Nanobody substitutions against a bacterial PqqD family protein

Target, a PqqD family protein or one domain of it: MKAQEAVVFTDLDDGSAVLLHLDNKFYYSLNESGSFMWQLIEKNDGAMSKEKLVEALCEQFDVSPDQAQSDVSEFIEDLTREGLISVKSDS

Starting binder, a nanobody (VHH): QVQLVESGGGLVRTGGSLRLSCAASGSTDGYLIFKWYRQAPGLQREWIATIFSFQLIGYASSVEGRFTGSRENEETVYLYLNNLEPEDTAVYYCEVLVVEEGKSYWGQGTQVTVSS

The predicted pose of the binder on its target:
Amino acid sequence: MKAQEAVVFTDLDDGSAVLLHLDNKFYYSLNESGSFMWQLIEKNDGAMSKEKLVEALCEQFDVSPDQAQSDVSEFIEDLTREGLISVKSDS
Amino acid sequence: QVQLVESGGGLVRTGGSLRLSCAASGSTDGYLIFKWYRQAPGLQREWIATIFSFQLIGYASSVEGRFTGSRENEETVYLYLNNLEPEDTAVYYCEVLVVEEGKSYWGQGTQVTVSS
């Protein structure tokens, strides 16, 4: 999965973040775990997978694997629906 | 059947704040996505925010930085309206999309009036 180029990430010092979609000018707030996942997606430039996100979330946060799996799935579906990521990464 | 109850509207002075709430009842198992809209007199209904999961909340550019959504639990969300201006006067509506059904349900709206 790959972050869309038109999306600008801004860290908000309290662990949360904001995404701004430059084409439609919608903005999105992310909590701490959402910011963490977004940064992993952006850093890995298309190499990130749901399975890797679940592992990372469990390692970084005090969350059960079942809850992490549900949270990651919903997050990725929501990001895809909003046009913030593309599911098929570059090679 | 899902039923929505909006509350928290009222009369407030310019620069004031309100918290709107939207509570769903009778919901089925599944993922609920909440959306906030408003309709000023003589205008079309305007989307202002979508509250997804706890990790993501989307906003229209017209309300950037002044309105903040939050999700208390699977059935209840809030919309915090800050630095209100007379142009924010409208009936505010909540919609819930039940993802597994592919259907939306609407509340009756709550009036927000901002005086000069």

The target site combines strand residues K25 to L30, loop residues N31 and L84, and a helical surface with both hydrophobic side chains (M37, F75, L79) and charged ones (D71, E74, E77, D78, R81, E82).

Every structure and outcome here is computed, and none is measured. Residues are numbered sequentially along each chain, not by an antibody scheme. Each trial is compared with the parent, the best design so far. The first parent is the starting binder, which has no reliable placement on the target.

1. Does L56F, in CDR2, render the binder less effective at binding the target? Prediction: Yes, less effective. Neither version has a dependable pose, so contacts cannot explain the decline. The parent stays.

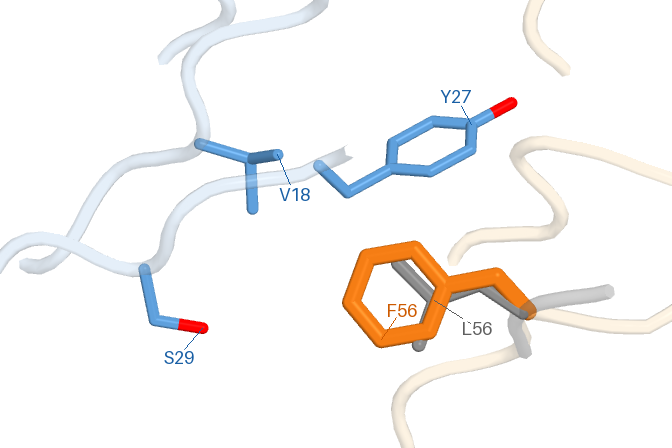
L56F near target V18, Y27 and S29, with the parent laid onto the variant's pose (old side chain gray, new orange, target residues blue). In every panel, a dashed line is a polar contact in that particular model; the text goes by what most predictions agree on, which may be fewer bonds.

2. Would the binder bind better or worse after F54Q, in CDR2? Prediction: Worse, apparently. The placement remains uncertain, leaving the cause unknown. F54 is kept.

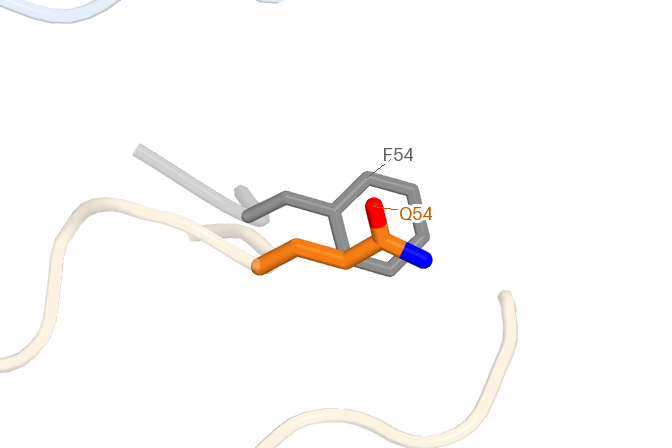
F54Q, with the parent laid onto the variant's pose and no target residue close enough to draw.

3. If we introduce L56M, should we expect the binder to improve? Prediction: Yes, improvement expected. The binder now takes a defined pose, with M56 nestled against target Y28, L30, D78, L79 and L84. Flexible, unbranched methionine may fit this largely hydrophobic patch between strand and helix better than branched leucine or rigid phenylalanine. L56M is carried forward.

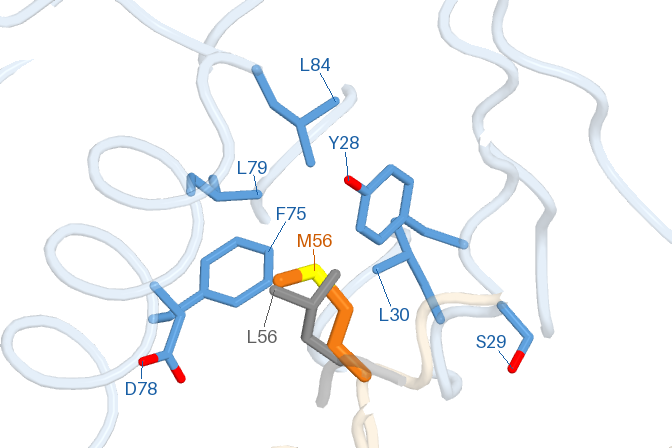
L56M among target Y28, L30, D78, L79 and L84.

4. Does Y59A, in CDR2, make the binder less effective? Prediction: Yes, less effective. The parent's Y59 rests against target Y27, and their backbones share a hydrogen bond. With alanine the pose becomes uncertain. Alanine could still make the backbone bond, which suggests that the side chain matters. Y59 stays.

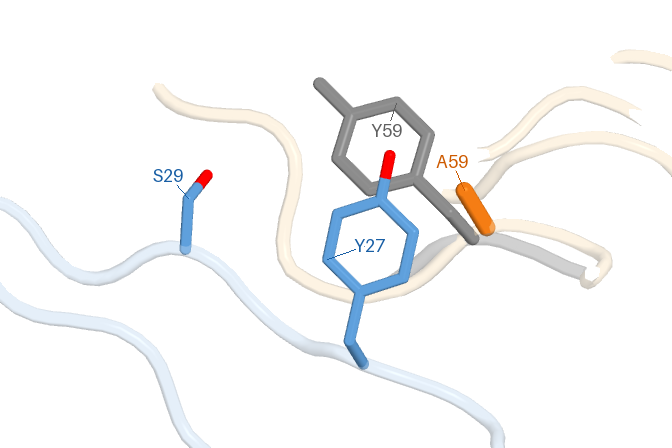
Y59A laid onto the parent's pose, near target Y27 and S29.

5. Would binding be better or worse after F54R and Y59F together? Prediction: Worse. In the parent, F54 only grazes target N31, while Y59 engages target Y27. The variant cannot be placed reliably. Either the new charge or the missing hydroxyl could be responsible, and neither substitution is kept.

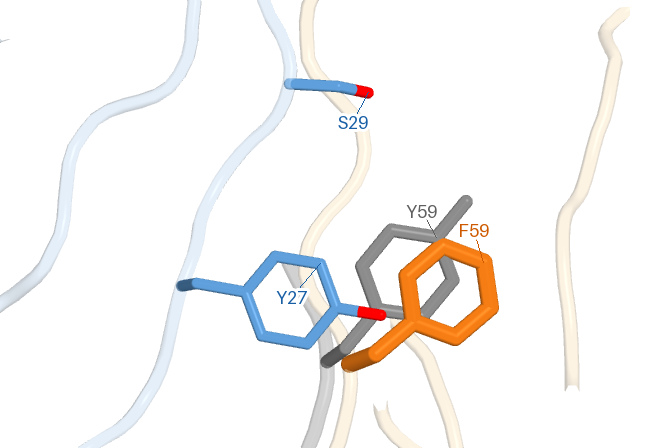
Y59F laid onto the parent's pose, near target Y27 and S29.

6. Should we expect S53P, in CDR2, to improve the binder? Prediction: No, expect a decline. S53 lightly brushes target E74 and D78, whereas the variant has no settled pose. Proline may distort the loop by restricting its backbone. S53 stays.

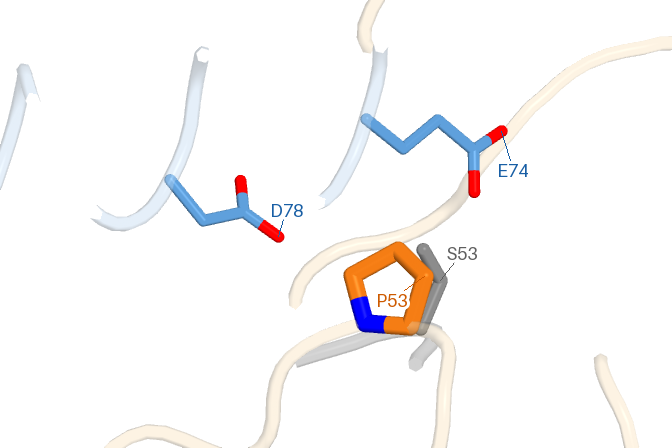
S53P laid onto the parent's pose, near target E74 and D78.

7. Does F52N, in CDR2, render the binder less effective? Prediction: Yes, far less effective. F52 lies against target Y28, D78 and E82, and with asparagine the pose is no longer dependable. A small polar amide probably cannot replace the ring's broad packing surface. F52 is kept.

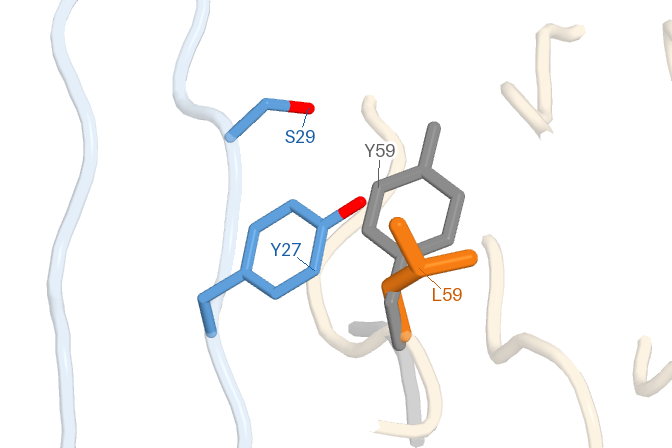
F52N laid onto the parent's pose, near target Y28, D78 and E82.

8. Would the binder bind better or worse after G58E, in CDR2? Prediction: Much worse. G58 just reaches target Y27 and Y28, while the variant's placement is uncertain. Glutamate may crowd the closely paired backbones, and it brings negative charge toward an acidic site. G58 stays.

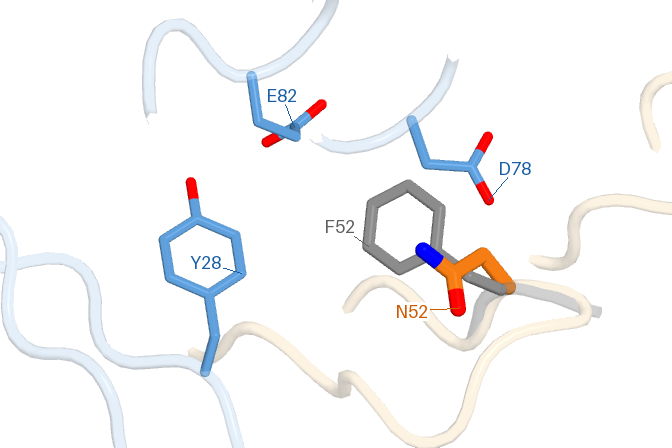
G58E laid onto the parent's pose, near target Y27, Y28, E82 and L84.

9. If we introduce Y59L, should we expect improvement? Prediction: No, expect a decline. The pose that holds Y59 against target Y27 gives way to an uncertain one. Hydrophobicity alone seems insufficient here, and Y59 is retained.

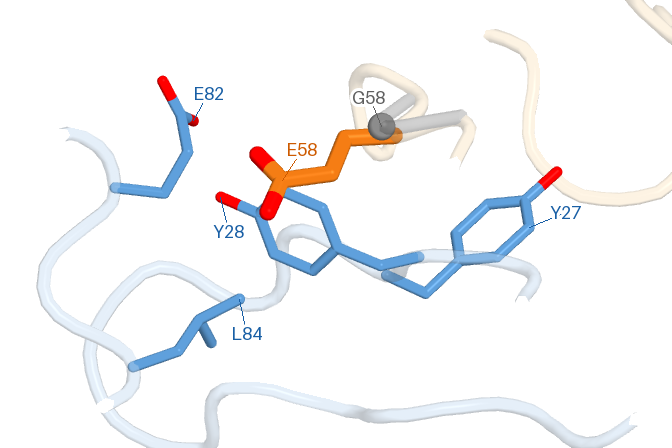
Y59L laid onto the parent's pose, near target Y27 and S29.

10. Do Y31R, in CDR1, and I57V, in CDR2, render the binder less effective? Prediction: No, more effective. R31 keeps tyrosine's contact with target E74 and adds a salt bridge to target E77. V57, like isoleucine, bonds backbone to backbone with target S29. Charge pairing is a plausible reason for the gain, but the trial isolates neither substitution. Both are carried forward.

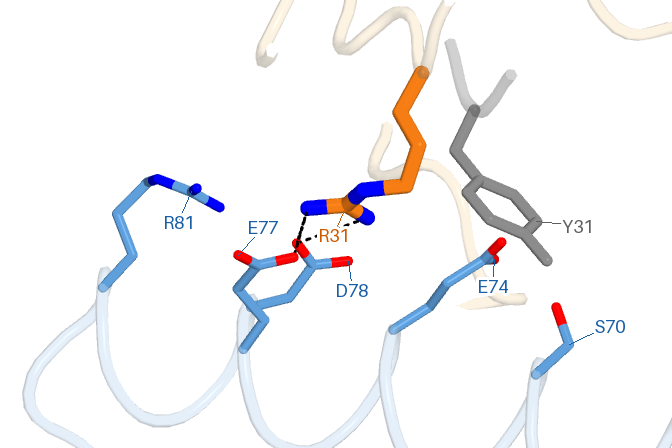
Y31R near target E74, E77, D78 and R81.

11. Would binding be better or worse after V99I, in CDR3? Prediction: Neither, it should be similar. V99 has no consistent target contact, and isoleucine only skims target R81, apparently too little to matter. The parent stays.

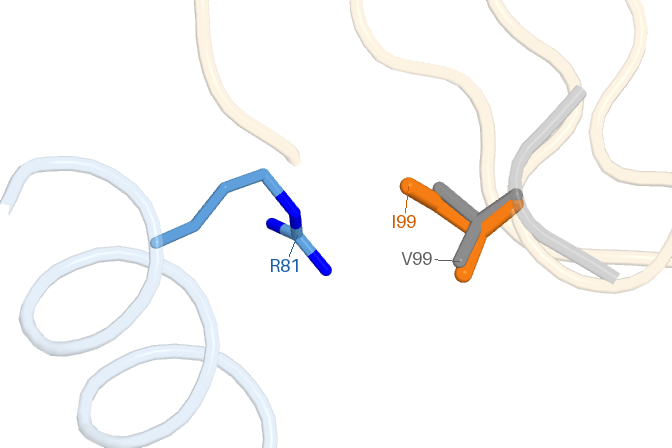
V99I beside target R81.

12. Should we expect D29S, in CDR1, to improve the binder? Prediction: Yes, improvement expected. Neither residue holds a contact with the target, so the effect seems indirect, perhaps through reduced negative charge. Elsewhere, binder F54 and Q55 gain backbone hydrogen bonds with target N31, while F54 leaves the packing it has in this parent against target M37, D71 and F75. D29S is carried forward.

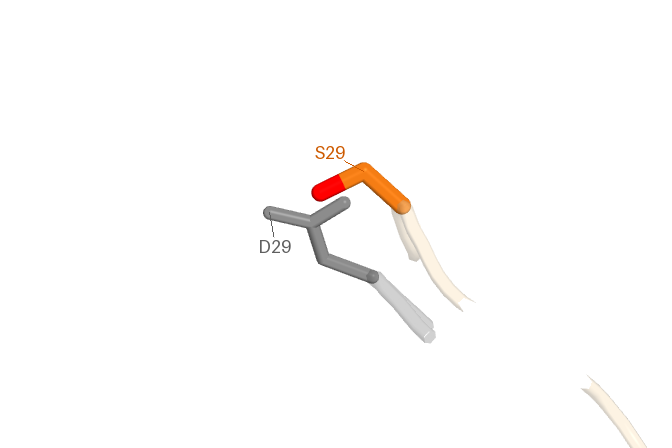
D29S in the binder, with no target residue close enough to draw.

13. Does Y59E make the binder less effective? Prediction: Yes, far less effective. The ring that lies on target Y27 is removed, and no reliable pose remains. A charged carboxylate is probably a poor partner for that aromatic surface. Y59 stays.

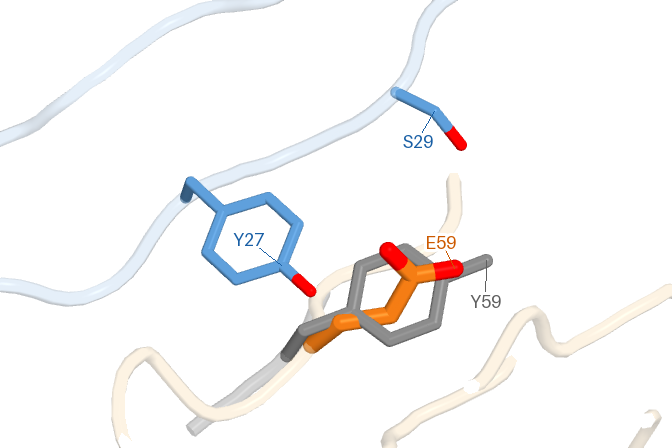
Y59E laid onto the parent's pose, near target Y27 and S29.

14. Would the binder bind better or worse after Y59V? Prediction: Much worse. Valine preserves the backbone bond to target Y27 but loses the packing. The interface also shifts: binder R31 loses its salt bridge to target E74, and F54 and Q55 lose their bonds to target N31. Binder S53 gains a hydrogen bond to target D78, and F54 settles against target M37 and D71, apparently without making up the loss. Y59 is kept.

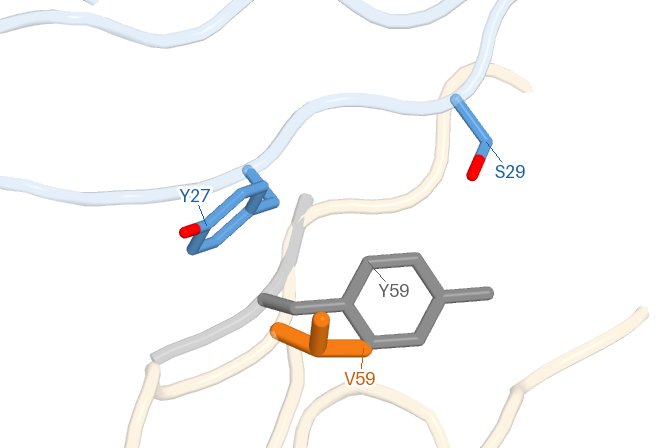
Y59V near target Y27 and S29.

15. If we introduce G58M, should we expect improvement? Prediction: No, expect a large decline. Methionine replaces glycine's light touch with packing against target F26, Y28 and E82. Yet the shift seen with Y59V recurs, including the lost bonds to target N31 and E74. Together with G58E, this suggests that bulk here displaces CDR2. G58 stays.

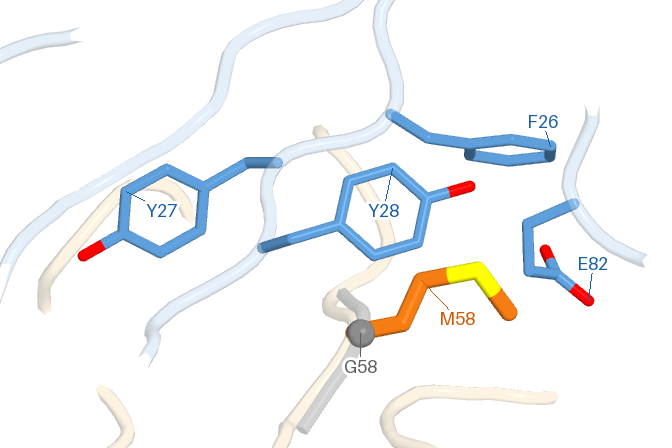
G58M among target F26, Y27, Y28 and E82.

16. Do R31Y and Y59G together render the binder less effective? Prediction: Yes, far less effective. This parent's R31 forms salt bridges with target E74, E77 and D78, despite the nearby positive charge of target R81. The variant lacks both this arginine and the ring that meets target Y27, and its pose is uncertain. Either loss could contribute, and the parent stays.

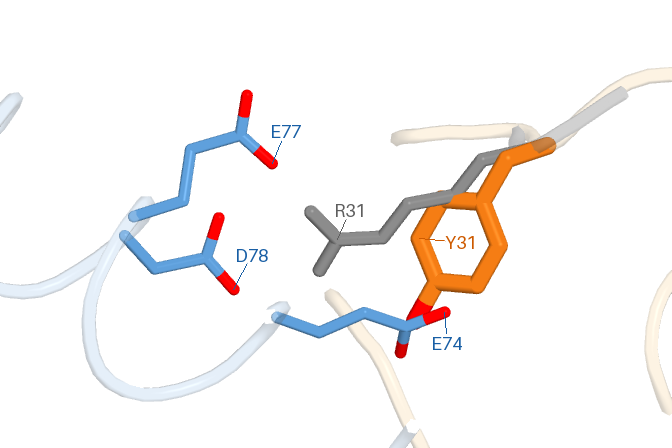
R31Y laid onto the parent's pose, near target E74, E77 and D78.

17. Would the binder bind better or worse after Q55I, in CDR2? Prediction: Better. Isoleucine retains glutamine's backbone bond and packing with target N31, and also reaches target D71 and F75. Its nonpolar side chain probably suits the F75 ring better than an amide does. Q55I is carried forward.

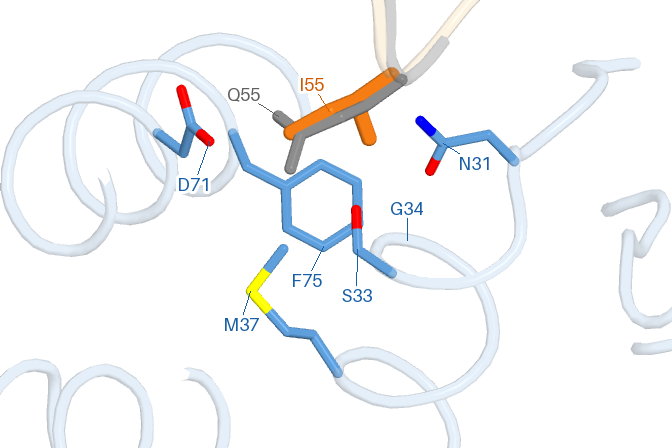
Q55I near target N31, M37, D71 and F75.

The best design overall combines D29S, Y31R, Q55I, L56M and I57V. It is predicted to bind far better than the starting binder, with a confidently modelled interface.

Final binder: QVQLVESGGGLVRTGGSLRLSCAASGSTSGRLIFKWYRQAPGLQREWIATIFSFIMVGYASSVEGRFTGSRENEETVYLYLNNLEPEDTAVYYCEVLVVEEGKSYWGQGTQVTVSS

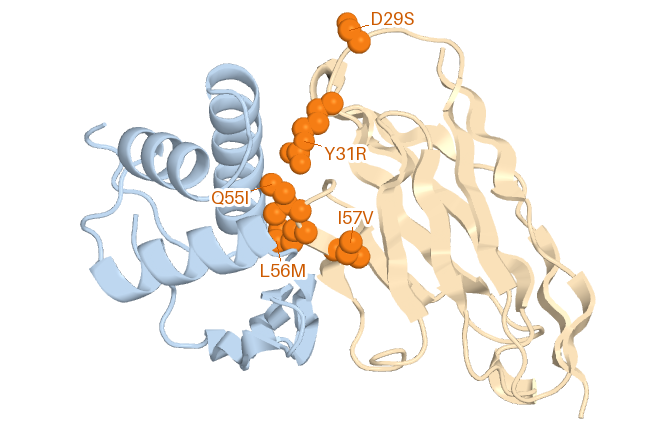
The final complex, with the target pale blue, the binder pale orange and the side chains that differ from the start as orange spheres.

For this target, the predictions favor a CDR2 that runs along the target's strand, with the backbones of binder positions 55, 57 and 59 bonded to target N31, S29 and Y27, respectively. The preferred binder side chains are an aromatic ring at 52, a hydrophobic group at 55, flexible methionine at 56 and tyrosine at 59, with glycine at 58. Framework residues W47, S61, E64 and G65 also meet target K25 to Y27, though no trial tests them.

In CDR1, the favored designs place arginine at 31, facing the acidic helix, and neutral serine in place of aspartate at 29. The predictions argue against replacing binder Y59, adding bulk at 58, or using phenylalanine at 56, proline at 53 or a polar amide at 52 or 54. Extra packing appears most useful when it leaves the backbone pairing and salt bridges intact.